# Reshaping a minibinder against a NifX-family protein

Our target is a predicted Fe-Mo cluster-binding protein of the NifX family, from Eubacteriales.

Target sequence: MDDGFKIAVASSDGVVINKHFGKSRVFRIYSVDEDERVHFEEVRHVTPVCEGGEHDEDRLDQNLQELSDCRYLLVARIGSEAYLRAEHYGIESYELPGLIDESIDRLIKFIKIQNLFTKKG

Starting minibinder: LARLIRLVRELRRVLYNPRLSLSEKVRRAEKIADKIIREVSKLTEFTPEDLAVYLRYALGKKMPGEGPPTAFEYYMFVLNSMENVVEKLKEAQ

Computed backbone of the complex, before any changes:
């Protein structure tokens, strides 16, 4: 577990992860410190990728640049193109709908298991 | 840890055995993979369910836009992943 990282969460109500990435108007930003403590940081507002009048690639890049300080992105759904584009910005996306607190805890567990399975020692 | 190493070797023998049909490889690999996951669970803080869910999810993320992975692809992924696990657990000694 690194010295800390940020998570962007697609939530319309601050309680559940309930939005498709491309339809999200807001992202809630959380930080996780090296002791695995979770802290809410801020809300960031965007024009949705799918509803901004322009399709699409320019809007997708704009929204991902807005989130580029985050290592993880939690959404209800994300399309293949957006997923792969997010990887170019260093953002790893997870489809983990449900209560924000529970989904973040699950993500932290996945990160710890991932460290077990990767060859970085 | 020695038991885990033997189980991983057994899984490799099954998956690379040219005399077994694909369905026989999958059937035998299922039982061996079950034992491997339980053994890793005993050596770590993670439950067998957590490990199994992670492995299926991790393989799915490697194949965006592709159809679902086959059972054989899953057990090959398990085999390759466990080489890393064994190495990590040896270094924790």
């Amino acid at each position: 577990m690194d010295d800390g990282f940020k998570i962007a969460v697609a939530s319309s109500d601050g309680v559940v992860i309930n939005k498709h990435f491309g339809k999200s108007r807001v992202f809630r930003i959380y930080s996780v410190d090296e002791d695995e403590r979770v802290h809410f940081e801020e809300v960031r507002h965007v024009t949705p990728v799918c509803e901004g009048g322009e399709h699409d690639e320019d809007r997708l890049d704009q929204n991902l640049q807005e989130l580029s300080d985050c290592r993880y992105l939690l959404v209800a759904r994300i399309g293949s193109e957006a997923y792969l584009r997010a990887e170019h910005y260093g953002i790893e996306s997870y489809e983990l709908p449900g209560l924000i607190d529970e989904s973040i805890d699950r993500l932290i567990k996945f990160i710890k298991i991932q460290n077990l399975f990767t060859k970085k020692g | 840890l020695a038991r885990l190493i033997r189980l991983v070797r057994e899984l490799r023998r099954v998956l690379y055995n040219p005399r077994l049909s694909l369905s026989e490889k999958v059937r035998r690999a299922e039982k061996i993979a079950d034992k491997i996951i339980r053994e890793v669970s005993k050596l770590t803080e993670f439950t067998p369910e957590d490990l199994a869910v992670y492995l299926r999810y991790a393989l799915g993320k490697k194949m965006p836009g592709e159809g679902p992975p086959t059972a054989f692809e899953y057990y090959m992924f398990v085999l390759n992943s466990m080489e890393n696990v064994v190495e990590k657990l040896k270094e924790a000694q």

Every structure and binding change you will meet is a computer prediction, not a laboratory measurement.

## 1. L43K and P64R

Here L43K and P64R are predicted to raise binding sharply. Neither old residue holds a steady contact, nor does Lys43 in helix 2. But Arg64 reaches from its loop to the target, hydrogen-bonding to the Ile78 backbone, resting against Tyr83 and forming a salt bridge with Glu95. That makes arginine the likelier contributor. We keep both substitutions, and this candidate becomes the parent, the design we build on.

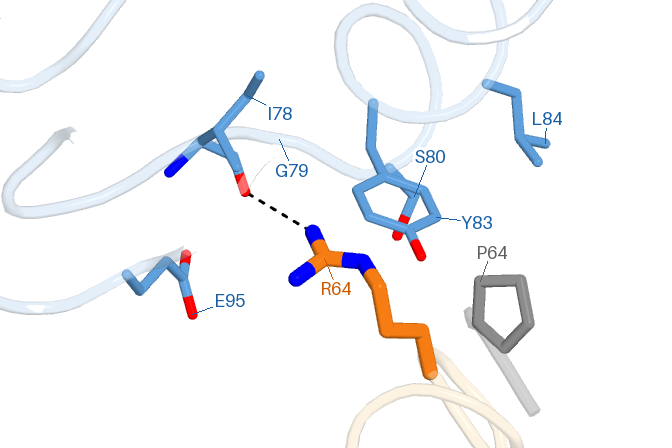
P64R near target Ile78, Tyr83 and Glu95, with the old side chain gray, the new one orange and target residues blue. These views use one predicted model apiece and draw its polar contacts as dashes; only those that persist from model to model count as bonds in the text.

## 2. K61R and S81Y

For the K61R and S81Y variant, predicted binding deteriorates. In helix 3, Arg61 keeps the lysine's hydrogen bonds to target Tyr83 and the Ser93 backbone, but switches its salt bridge from target Glu92 to Glu87. In helix 4, bulky Tyr81 trades serine's contact with target Phe117 for a hydrogen bond to the Ile113 backbone. Binder Leu51, Tyr54 and Leu55 also lose Phe117, while Val40 and Leu89 gain it. Either rearrangement could be responsible, and we keep the parent.

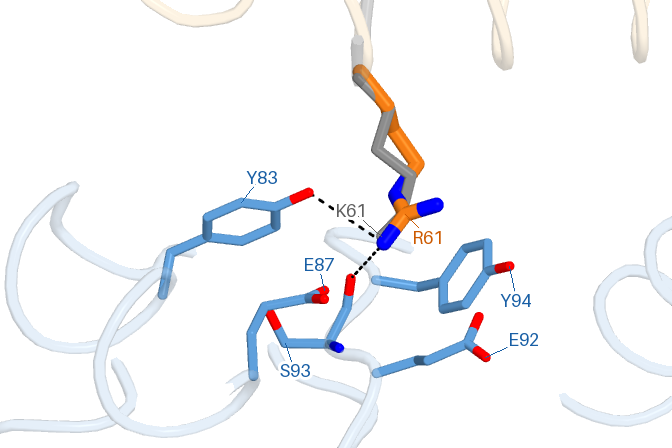
K61R beside target Tyr83, Glu87, Glu92, Ser93 and Tyr94.

## 3. D50N and Y54T

The D50N and Y54T variant is predicted to be a far worse binder than the parent. In the parent's helix 3, Asp50 pairs with target Lys109, and Tyr54 lies across target Phe110, Ile113, Gln114 and Phe117. We have removed a charge and a ring together, and with no reliable model of the complex, we cannot separate their effects. Both substitutions go.

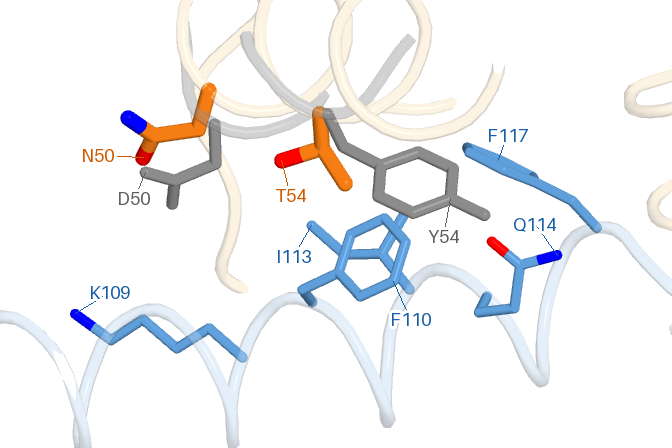
D50N and Y54T with target Lys109, Phe110, Ile113, Gln114 and Phe117.

## 4. V85E and K88T

Here V85E and K88T keep predicted binding about steady. Look at helix 4: Glu85 only grazes target Leu116 and Phe117, where valine packed, and Thr88 gives up lysine's hydrogen bonds to the backbone of target Asn115 and Thr118. Binder Asn84 loses its hydrogen bond too. The contacts don't explain why this costs so little. The parent stays.

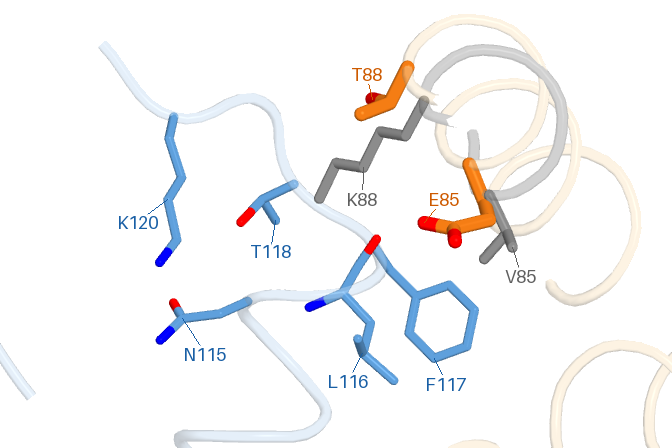
V85E and K88T along target Asn115, Leu116, Phe117 and Thr118.

## 5. Y57N

For the Y57N variant, modelled binding weakens. Tyr57, in helix 3, touches target Tyr94, Leu96 and Phe110 and hydrogen-bonds to the Glu95 backbone. Asparagine retains only Phe110, so the ring's reach from the target's helix to its strand seems to matter. We keep tyrosine.

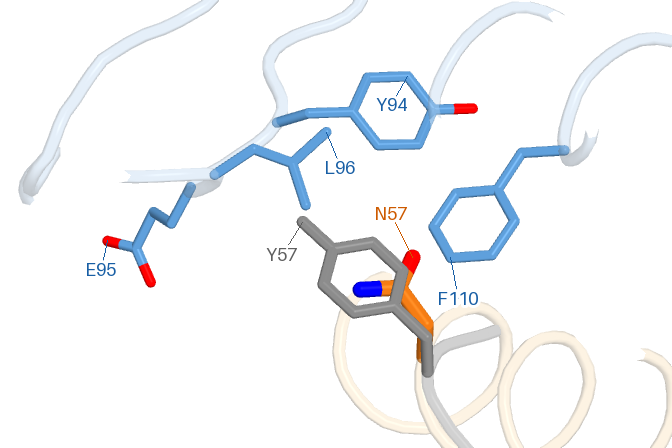
Y57N facing target Tyr94, Glu95, Leu96 and Phe110.

## 6. V40I and K61E

With V40I and K61E, we get a worse predicted binder than the parent. Ile40, in helix 2, settles against target Phe117, where valine only brushed Leu116. But Glu61 abandons the lysine's network, including the salt bridge to target Glu92, and puts a negative charge near target Glu95. That repulsion plausibly outweighs any added packing. Neither substitution survives.

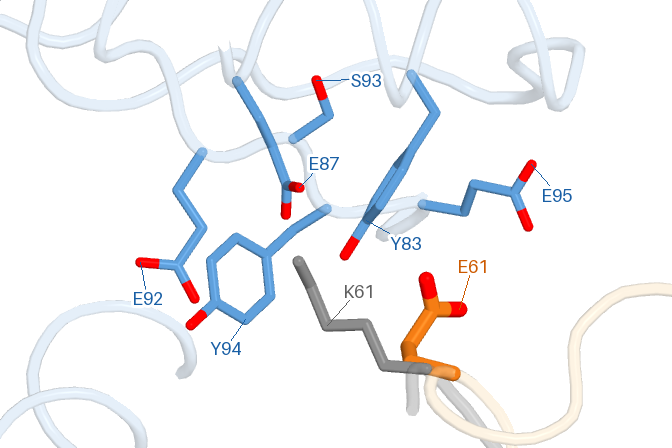
K61E among target Tyr83, Glu92, Ser93, Tyr94 and Glu95.

## 7. V53L and S81N

Here V53L and S81N raise predicted binding. The longer Leu53, in helix 3, keeps target Phe110 and also reaches Arg106, which now forms a salt bridge with binder Asp50. Asn81 sits against target Phe117 as serine did, while binder Leu51 loses that contact. The gains around Arg106 are an attractive explanation, though we cannot divide the credit. This is our new parent.

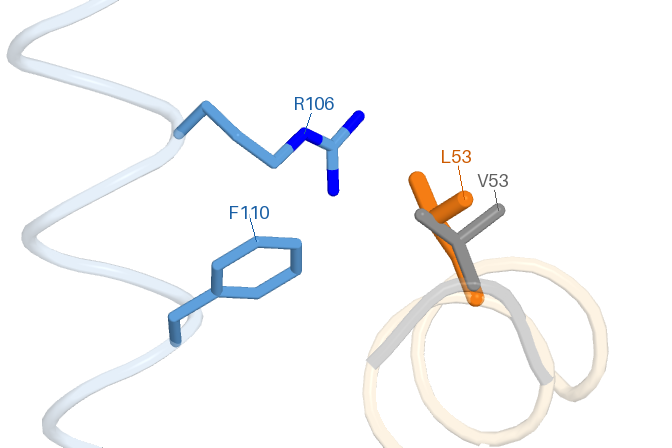
V53L next to target Arg106 and Phe110.

## 8. Y54A

For the Y54A variant, predicted binding persists roughly unchanged. Alanine still touches target Phe110 and Ile113 but misses Gln114 and Phe117, and binder Thr44 loses target Leu116. So the ring appears dispensable in this parent, which shifts some suspicion in candidate 3 toward D50N. With nothing gained, we retain Tyr54.

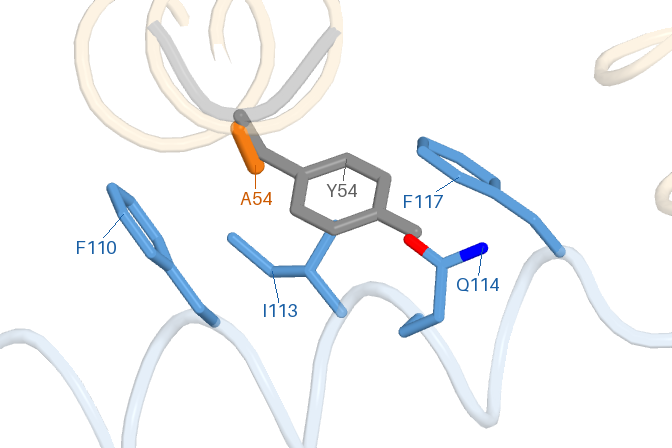
Y54A against target Phe110, Ile113, Gln114 and Phe117.

## 9. L51E and V85I

The L51E and V85I variant is expected to bind far worse than the parent. Leu51, in helix 3, rests on target Ile113, and Val85 on target Phe117. This candidate yields no trustworthy complex, so I can only infer: a charge against a greasy surface looks more damaging than the extra carbon of isoleucine. We discard both.

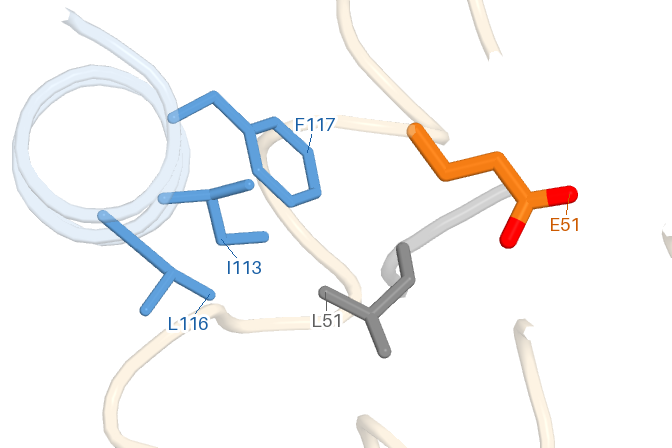
L51E near target Ile113, Leu116 and Phe117, with the variant overlaid on the parent's pose.

## 10. V85Y

Here V85Y is predicted to raise binding. In this parent, valine reaches only target Phe117. Tyrosine covers Leu116 as well, and binder Phe46 also gains Leu116. A broad ring seems to cover this hydrophobic patch better, and since the substitution comes alone, it earns the credit. We carry it forward.

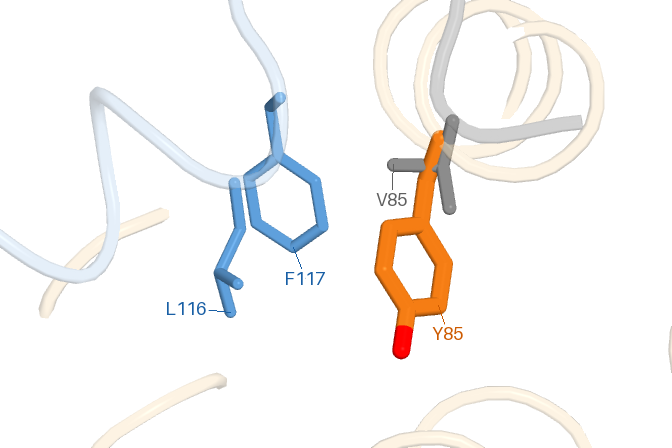
V85Y beside target Leu116 and Phe117.

## 11. N81D and Y85E

For the N81D and Y85E variant, predicted binding deteriorates steeply. Asp81 scarcely meets target Phe117, and Glu85 keeps little of the ring's contact with Leu116 and Phe117. Binder Asn84 loses its hydrogen bond to the Phe117 backbone, and binder Glu87 its salt bridge to target Lys119. Glu85 was tolerated in candidate 4, but now it replaces a useful ring and has a new acidic neighbor, which may explain the difference. The parent stands.

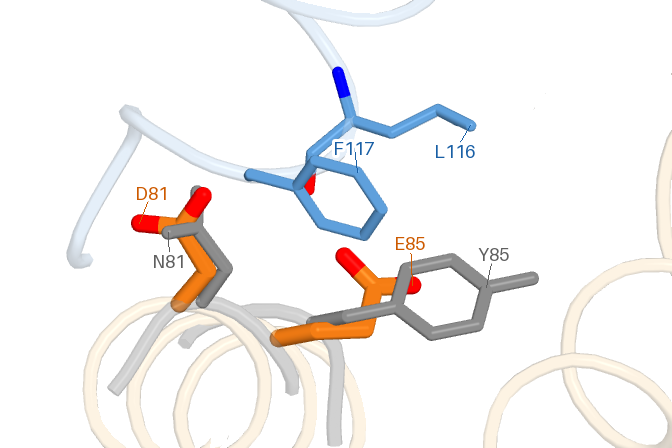
N81D and Y85E facing target Leu116 and Phe117.

## 12. N81S and Y85F

The N81S and Y85F variant is predicted to bind about as well as the parent. Ser81 still meets target Phe117, and Phe85 still covers Leu116 and Phe117. Around them, binder Val40 and Leu51 gain packing while binder Glu87 and Lys88 give up polar contacts. The ring at 85, then, probably matters more than its hydroxyl. We stay with the parent.

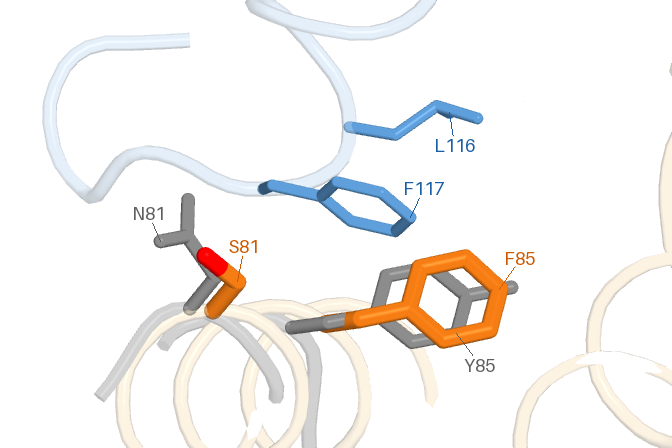
N81S and Y85F alongside target Leu116 and Phe117.

## 13. E45M and K61E

Here E45M and K61E lower predicted binding. In the loop before helix 3, methionine cannot replace glutamate's salt bridge to target Lys112. Glu61 again loses the lysine's network and sits near target Glu95. Seeing K61E fall short with different partners suggests that this acidic strand disfavors negative charge. We drop both.

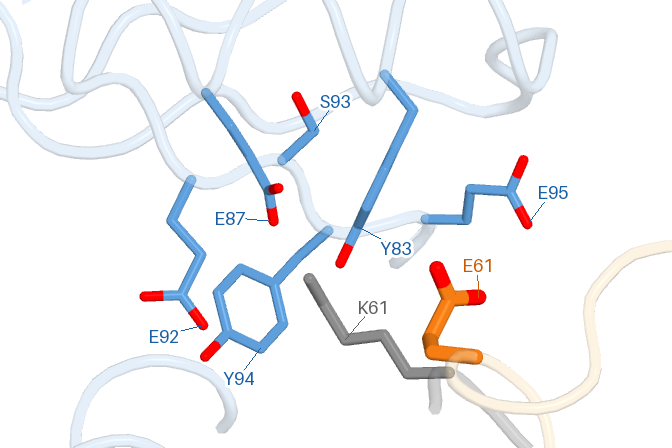
K61E with target Tyr83, Glu92, Ser93, Tyr94 and Glu95.

## 14. D50T and Y54H

For the D50T and Y54H variant, computed binding declines. His54 touches the same target residues as tyrosine, but Thr50 forfeits the salt bridges to target Arg106 and Lys109. Since even alanine was tolerated at 54, the missing charge is the likelier cause. The parent remains.

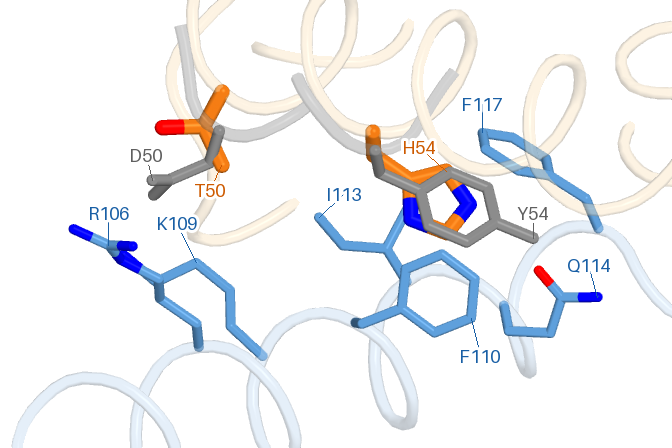
D50T and Y54H near target Arg106, Lys109, Phe110, Ile113 and Phe117.

## 15. D50Q and N84G

With D50Q and N84G, we have a far worse predicted binder than the parent. Gln50 still leans on target Lys109, but being neutral, it forms no salt bridge. Gly84 loses asparagine's hydrogen bond to the target's Phe117 backbone, and glycine may also loosen helix 4. Both could contribute, and we keep neither.

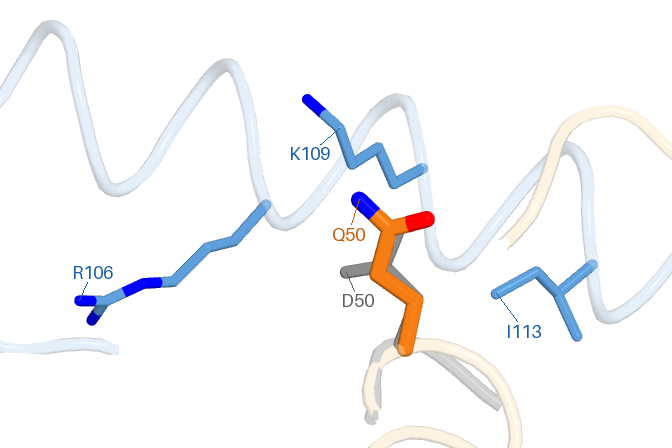
D50Q beside target Arg106, Lys109 and Ile113.

## 16. R64S and E87K

Here R64S and E87K are predicted to lower binding. Ser64 is too short to maintain arginine's contacts with target Ile78, Tyr83 and Glu95. In the binder's helix 4, Lys87 turns a salt bridge with target Lys119 into a meeting of like charges. Either could explain the decline, so the parent holds.

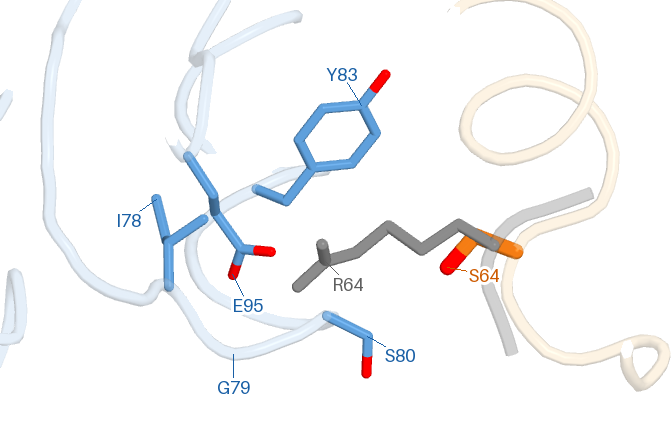
R64S near target Ile78, Tyr83 and Glu95.

## 17. L55A and K88E

For the L55A and K88E variant, predicted binding falls a long way. Ala55, in helix 3, no longer reaches target Phe117. Glu88 cannot donate lysine's hydrogen bonds to the backbone of target Asn115, Leu116 and Thr118, and binder Asp50, Asn84 and Glu87 lose polar contacts too. Threonine was tolerated at 88 in candidate 4, so I suspect the negative charge, the missing leucine, or both. We reject the pair.

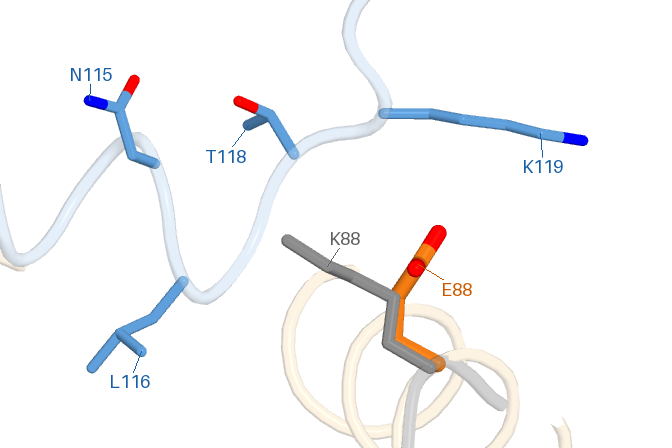
K88E along target Asn115, Leu116, Thr118 and Lys119.

## 18. R64M

The R64M variant is a worse predicted binder than the parent. Methionine lies against target Ser80 and Tyr83, but offers no hydrogen bond to the Ile78 backbone and no salt bridge to Glu95. This lone substitution suggests that length is not enough, and that arginine's charged tip matters. Arg64 stays.

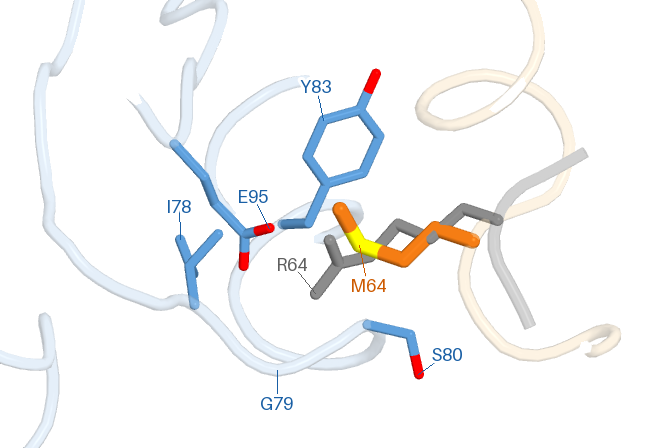
R64M among target Ile78, Ser80, Tyr83 and Glu95.

## 19. N84L and Y85Q

Here N84L and Y85Q lower predicted binding sharply. Leu84 trades the hydrogen bond to the target's Phe117 backbone for packing against Lys119, while Gln85 keeps Phe117 but loses Leu116. Giving up the ring and the hydrogen bond together probably accounts for the drop. We keep the parent.

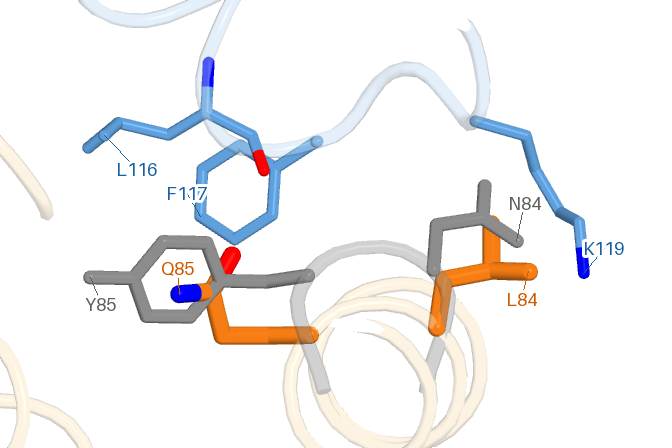
N84L and Y85Q with target Leu116, Phe117 and Lys119.

## What this target wants

Our best design is candidate 10, carrying L43K, V53L, P64R, S81N and V85Y. It is predicted to bind far better than the starting design, with a confidently modelled interface.

Final sequence: LARLIRLVRELRRVLYNPRLSLSEKVRRAEKIADKIIREVSKKTEFTPEDLALYLRYALGKKMRGEGPPTAFEYYMFVLNNMENYVEKLKEAQ

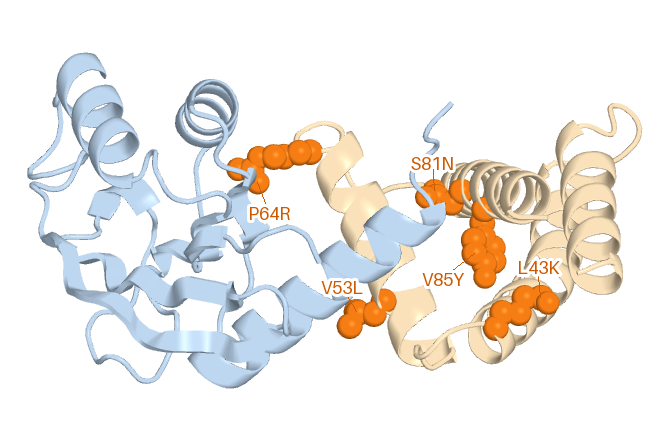
The whole final complex, with the target pale blue, the binder pale orange and side chains that differ from the start as orange spheres.

So what should you take home? First, the predictions favor matched charges: arginine at binder position 64 and lysine at 61 toward target Glu95 and Glu92, and aspartate at 50 toward target Arg106 and Lys109. Binder Glu45 and Glu87 add salt bridges to target lysines. Of these positions, only 64 was changed alone.

Second, they favor well-placed packing: tyrosine at binder position 57 across target Tyr94, Leu96 and Phe110, and tyrosine or phenylalanine at 85 over target Leu116 and Phe117. Leucines at 51, 53 and 55 appear to support this cover, with serine or asparagine at 81 and Asn84 hydrogen-bonding to the target backbone. Position 54 tolerates alanine despite tyrosine's broad contacts.

Finally, the predictions argue against shrinking 57, neutralizing 50 or 64, or replacing the ring at 85 with a polar side chain. On the evidence of paired substitutions, they also discourage acids at 51, 61, 81 and 88.